Student: The target is a DUF7455 domain-containing protein from Microbacterium, possibly just one domain of it: MVPNADAPIEHVPSRLTSQDRCDACGAQAYIAATVNGSELLYCAHHGRRFAPRLRPLASRWTDETQRLGT

The starting binder is a nanobody: EVQLVESGGGVVQPGRSLRLSCAASGFFISINYMHWVRQAPGKGLEWIGYIDVDGNTEYNPSLKSLVTISRDDSTNTLYLQMNSLRAEDTAIYYCAKQKRYSPNPRSFNEFDYWGKGTLVTVSS

In silico complex, binder last:
């Protein structure tokens, strides 16, 4: 038997919490982008709407909108 | 680097119209609240209005009939159209970027970047 010492990735901590607020509207943020060294936070609506302009410029793009279904 | 550069100021006769421009770089004006503010000689700052992420505008009620804010997203440029200028409209005109959503977006401490301003002098 090969022991599985590795924990599955299912316990990866969320980068965003309920205290992270959308920069466009103040709702809970589920998308974070790093653009020009600054972190921008967006709700699912504004994050997806702004993605065509922002995502090509982002050094990091985090989309946690899958958490809306839980 | 975030920059805001106003232009279009100068000396203009009463009753004339003037359009000010604010060229933005380092960020997209289309995804931010953008504001115009003015300061007459010896006076405090006076908020003129904003344009929001959806293109909706709100204005200072005392100026609403005299001004129009617009933007051109393709050139990343904000505009202030002023009509029927009067001597009391003499001021330095600033554009400003709001740092993030605020339930009261008229508060000047919510603005993280300001242009250097453009002087408008209304004189006969």
């Amino acid at each position: 038997m090969v022991p599985n010492a590795d924990a599955p990735i299912e316990h990866v901590p969320s980068r965003l919490t309920s205290q992270d607020r959308c920069d466009a509207c103040g709702a809970q943020a589920y998308i974070a982008a790093t653009v020009n060294g600054s972190e921008l936070l967006y709700c699912a609506h504004h994050g997806r709407r702004f993605a065509p302009r922002l995502r090509p410029l982002a050094s990091r793009w985090t989309d946690e909108t899958q958490r809306l279904g839980t | 680097e975030v920059q805001l550069v106003e232009s279009g100021g100068g000396v203009v006769q009463p009753g004339r119209s003037l359009r000010l421009s604010c060229a933005a770089s380092g960020f997209f004006i289309s995804i931010n609240y953008m504001h115009w503010v003015r300061q007459a000689p010896g006076k405090g700052l006076e908020w003129i209005g904003y344009i929001d992420v959806d293109g909706n505008t709100e204005y200072n009620p005392s100026l609403k009939s005299l001004v129009t804010i617009s933007r051109d997203d393709s050139t990343n440029t904000l505009y202030l159209q002023m009509n029927s200028l009067r001597a009391e409209d003499t001021a330095i005109y600033y554009c400003a970027k709001q740092k993030r959503y605020s339930p009261n977006p008229r508060s000047f401490n919510e603005f993280d970047y300001w242009g250097k301003g453009t002087l408008v002098t209304v004189s006969s």

Where do they meet?

Tutor: The target site spans a loop from C22 to G26, strand residues L40 and Y42, and a helical surface made of H45, H46, R49, F50, R53, L54 and L57. The binder's CDR1 and CDR2 face the helical surface, and CDR3 meets the loop. Numbering runs sequentially along each chain, without an antibody scheme. Every structure and binding verdict here comes from computation rather than experiment.

Student: Binder Y101, in CDR3, makes a backbone-to-backbone hydrogen bond with target D23 and rests against A24, C25 and G26. Would Y to L at position 101 make the binder better?

Tutor: Probably not; it looks far worse, and the variant has no reliable placement on the target. Leucine is hydrophobic too, but may lack the broad, flat face needed to cover this loop.

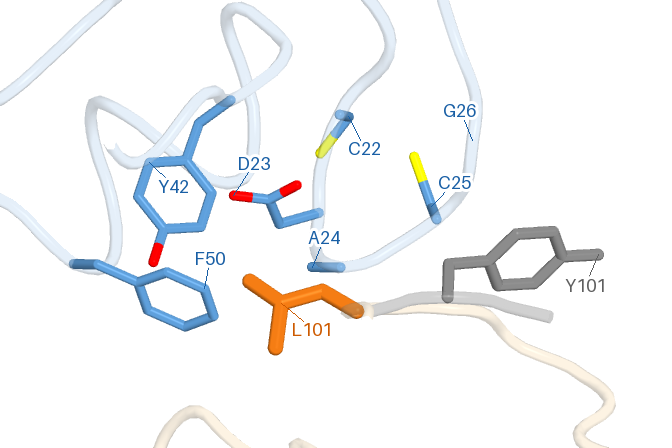
Y to L at position 101, overlaid on the earlier pose, with the old side chain gray, the new one orange, and target C22 to G26, Y42 and F50 blue. In every panel, a dashed line is a polar contact in that particular model; the text follows the consensus of the predictions, so the two can differ.

Student: Binder S30, in CDR1, hydrogen-bonds to target R53. Does binding get worse or better with S to D at position 30?

Tutor: Most likely neither. D30 forms a salt bridge with target R53, and binder R100 gains one with target D23. The cost of taking water away from those charges may cancel the benefit. The starting design remains the current lead.

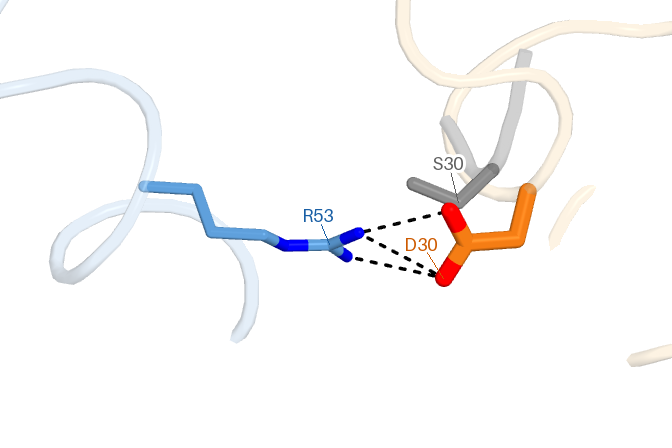
S to D at position 30, with target R53.

Student: Binder Y33, also in CDR1, only grazes target A24. Is Y to R at position 33 bad news for binding?

Tutor: No, the prediction is neutral, and the substitution is not kept. R33 has no lasting contact with the target, so tyrosine's light touch probably contributes little.

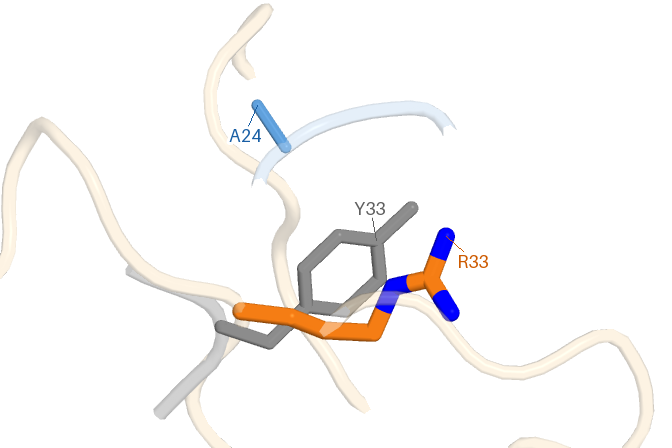
Y to R at position 33, with target A24.

Student: In CDR2, binder V53 has a backbone hydrogen bond to target R49 and leans on F50. What does V to Q at position 53 mean for target engagement?

Tutor: Probably weaker engagement. The variant's pose is too uncertain to assign contacts. A compact, nonpolar valine plausibly suits the target's F50 ring better than a longer, polar glutamine does.

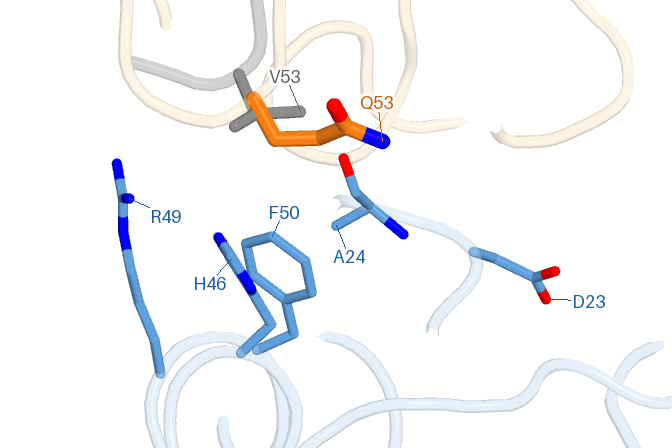
V to Q at position 53, with target D23, A24, H46, R49 and F50.

Student: Binder F28, in CDR1, lies against target R53, L54 and L57. If I introduce F to D at position 28, does binding go down?

Tutor: Yes, it is predicted to drop, and no dependable pose emerges. The leucines and the arginine's hydrocarbon stem offer a greasy surface, which a small, charged aspartate probably cannot cover, even with a positive charge nearby.

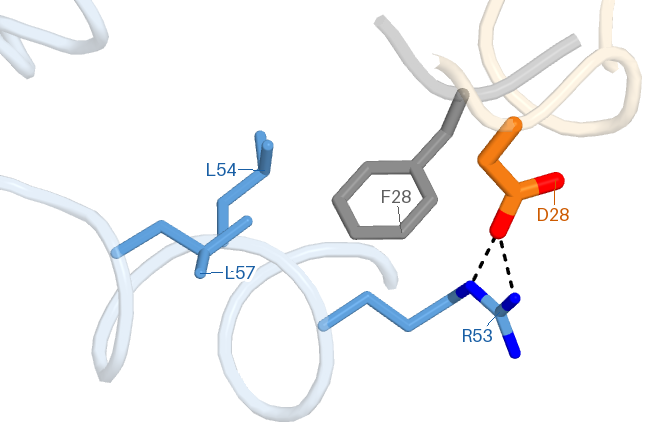
F to D at position 28, with target R53, L54 and L57.

Student: Back to binder Y101, lying along target D23 to G26. Would Y to I at position 101 improve the binder?

Tutor: Probably not; it looks far worse, again without a trustworthy pose. Isoleucine branches differently from leucine but fares similarly, suggesting that hydrophobicity alone cannot replace tyrosine here.

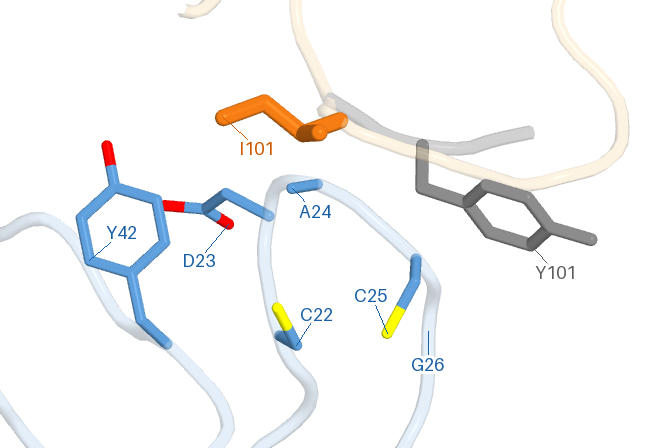
Y to I at position 101, overlaid on the earlier pose, with target C22 to G26 and Y42.

Student: Binder I31, in CDR1, nestles against target F50 and L54. Is binding worse or better with I to G at position 31?

Tutor: Worse, most likely, and the binder's placement becomes uncertain. Glycine removes the side chain, probably leaving that hydrophobic patch uncovered and loosening CDR1.

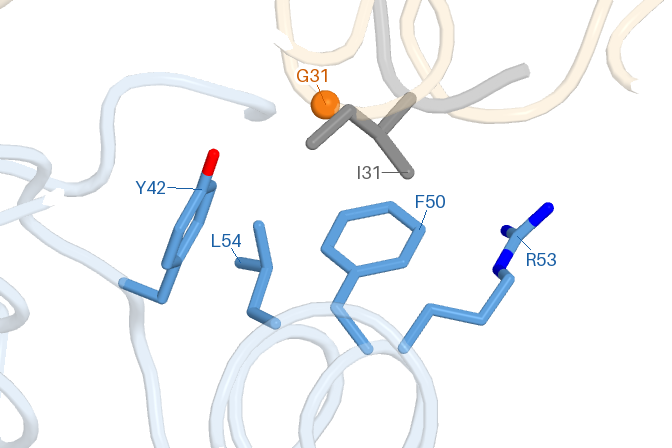
I to G at position 31, with target Y42, F50, R53 and L54.

Student: Its neighbor, binder N32, has no consistent contact with the target. Is N to Y at position 32 bad news?

Tutor: No, good news: predicted binding rises, and this variant becomes the current lead. Y32 just brushes target L40. The ring may reach a little more hydrophobic surface or help shape CDR1, but so faint a contact does not fully explain the gain.

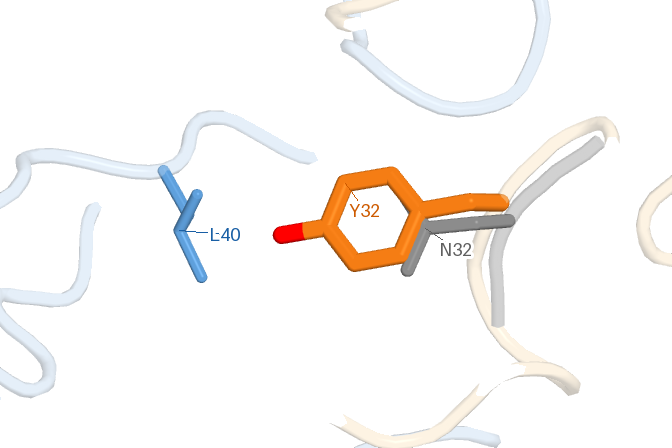
N to Y at position 32, with target L40.

Student: With Y32 in place, binder Y33 still only skims target A24. Predict the consequence of Y to W at position 33.

Tutor: Probably stronger engagement, so the current lead now carries both Y32 and W33. W33 hydrogen-bonds to the backbone of target A24, and binder D54 gains a hydrogen bond to target H46. Tryptophan's rigid ring probably holds its NH where a backbone carbonyl can accept it, a geometry that neither tyrosine nor flexible arginine seems to offer.

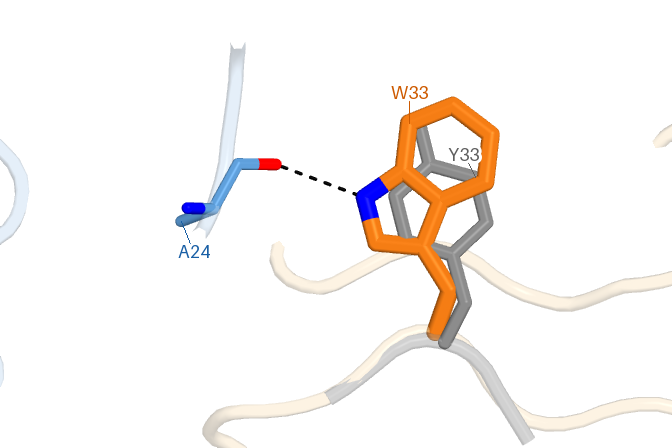
Y to W at position 33, with target A24.

Student: Binder R100, in CDR3, rests on target D23. If I introduce R to G at position 100, does binding fall?

Tutor: Yes, it is expected to fall sharply. G100 hardly reaches target D23, although binder Y101 now presses against that residue. Losing arginine's bulk and its positive charge beside an aspartate could both matter, and glycine may also make CDR3 too mobile.

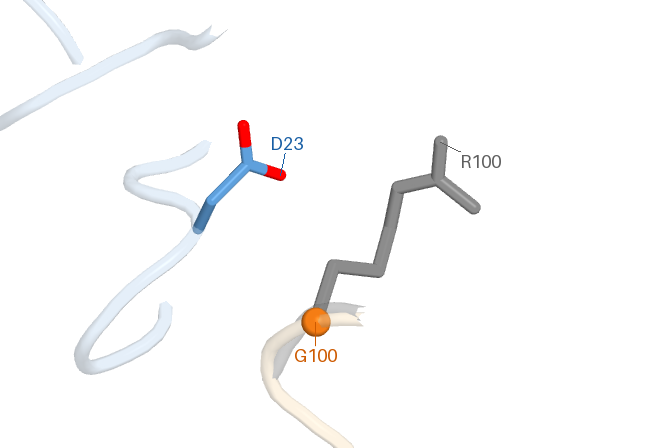
R to G at position 100, with target D23.

Student: Binder Y32 lightly touches target L40. Would going back, with Y to N at position 32, make the binder better now that W33 is there?

Tutor: Probably not; it looks worse than the current lead. N32 makes no stable target contact, and the hydrogen bond from binder D54 to target H46 disappears. Y32 therefore seems to help alongside W33, perhaps by positioning nearby residues.

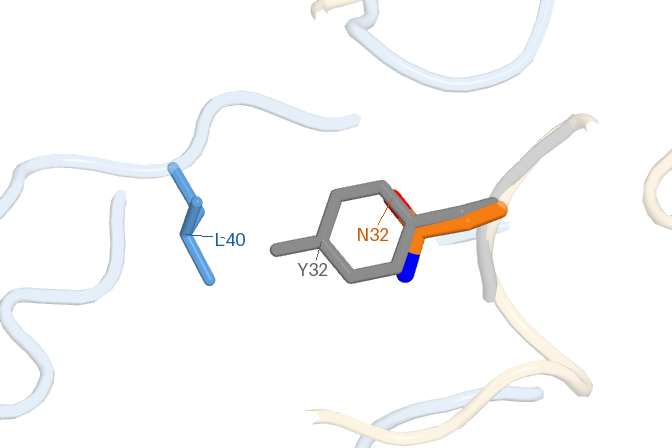
Y to N at position 32, with target L40.

Student: Starting again from binder Y32 at the edge of target L40, does binding get worse or better with Y to G at position 32?

Tutor: Far worse, most likely. G32 has no persistent target contact either, so contacts alone do not account for the size of the loss. My inference is that a side chain here supports CDR1, with tyrosine doing more than asparagine and glycine leaving it slack.

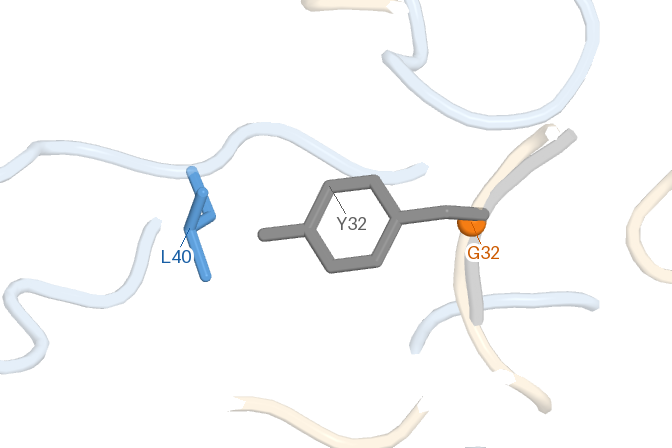
Y to G at position 32, with target L40.

Student: Binder D54, in CDR2, has a salt bridge with target R49 and a hydrogen bond to H46. Is D to T at position 54 bad news for binding?

Tutor: Yes, modelled binding suffers. T54 loses both interactions and only grazes target R49. Binder F28 also loses its packing against target L54, as does binder V53 against target H46, while binder S30 gains a hydrogen bond to target R53. A neutral hydroxyl probably cannot stand in for a carboxylate beside this arginine and histidine.

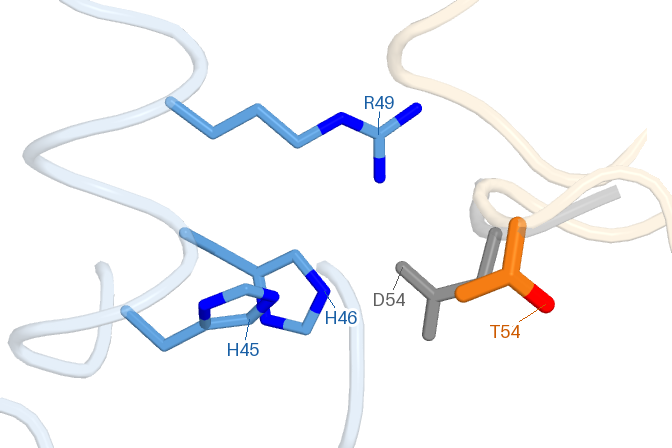
D to T at position 54, with target H45, H46 and R49.

Student: In the current lead, binder Y101 keeps its backbone bond with target D23 and covers target C25 and G26. What do you predict for engagement with Y to T at position 101?

Tutor: Probably much weaker engagement, with no convincing pose. Threonine has a hydroxyl but neither tyrosine's ring nor its reach. Like leucine and isoleucine, it could in principle make the backbone bond, so the tyrosine side chain may be what holds that segment in place.

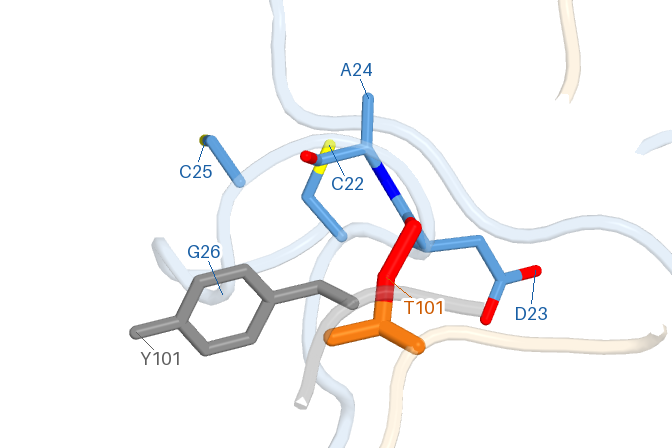
Y to T at position 101, with target C22 to G26.

Student: Binder S30 now makes only glancing contact with target R49, F50 and R53. If I introduce S to Y at position 30, does binding go down?

Tutor: No, it is predicted to hold steady, and the current lead keeps S30. Y30 settles against target F50 and R53 without a clear benefit. Together with the aspartate variant, this suggests a tolerant position where extra contact need not mean improvement.

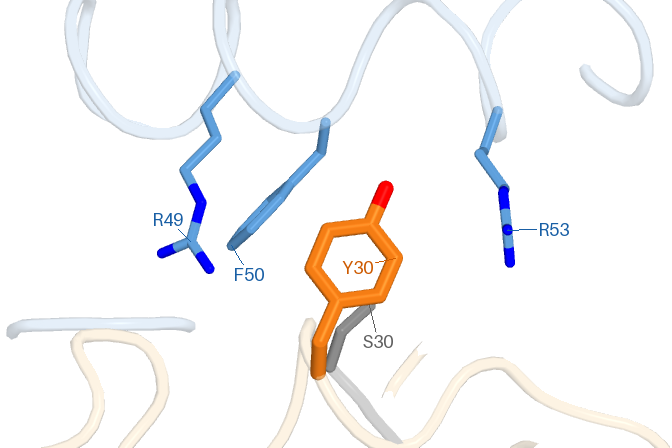
S to Y at position 30, with target R49, F50 and R53.

Student: Binder D54 pairs with target H46 and R49. Would D to E at position 54 make the binder better?

Tutor: Probably not; it looks unchanged, so D54 stays. E54 preserves the hydrogen bond to target H46 and the salt bridge with R49. Set beside threonine, this suggests that the carboxylate matters more than the exact side-chain length.

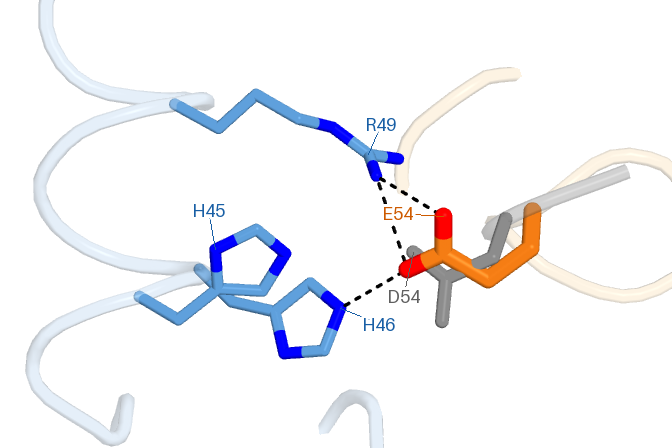
D to E at position 54, with target H45, H46 and R49.

Student: Which design comes out best overall?

Tutor: The one combining N to Y at position 32 with Y to W at position 33: EVQLVESGGGVVQPGRSLRLSCAASGFFISIYWMHWVRQAPGKGLEWIGYIDVDGNTEYNPSLKSLVTISRDDSTNTLYLQMNSLRAEDTAIYYCAKQKRYSPNPRSFNEFDYWGKGTLVTVSS

Its predicted binding is far better than the starting design's, though confidence in the modelled interface is only moderate.

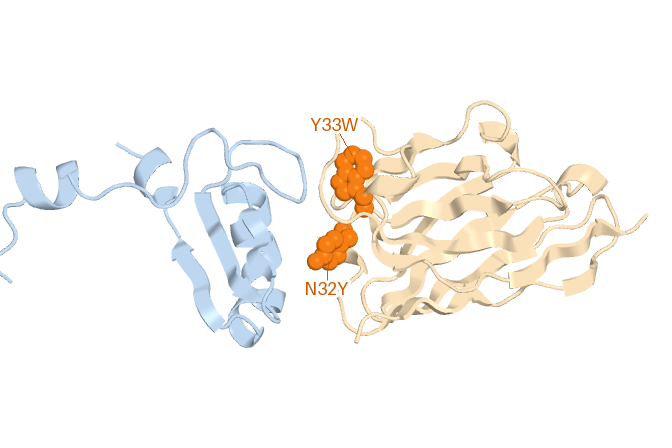
The whole final complex, with the target pale blue, the binder pale orange, and the substituted binder side chains Y32 and W33 as orange spheres.

Student: So what does this target want from a binder?

Tutor: On the helical surface, the predictions favor hydrophobic side chains: binder F28 against target R53, L54 and L57, binder I31 against target F50 and L54, and a compact binder V53 beside target F50. They also favor an acid, D or E, at binder position 54 to meet target H46 and R49.

Along the target loop, they favor binder W33 bonding to the backbone of target A24, binder R100 against target D23, and binder Y101 lying over target C25 and G26 while its backbone bonds to D23. Tyrosine is preferred at binder position 32 despite its slight contact, whereas position 30 accepts S, D or Y.

They argue against glycine at binder positions 31, 32 and 100, against putting polar or charged residues in place of binder F28 and V53, against losing the acid at position 54, and against trading the ring of Y101 for a smaller, branched side chain.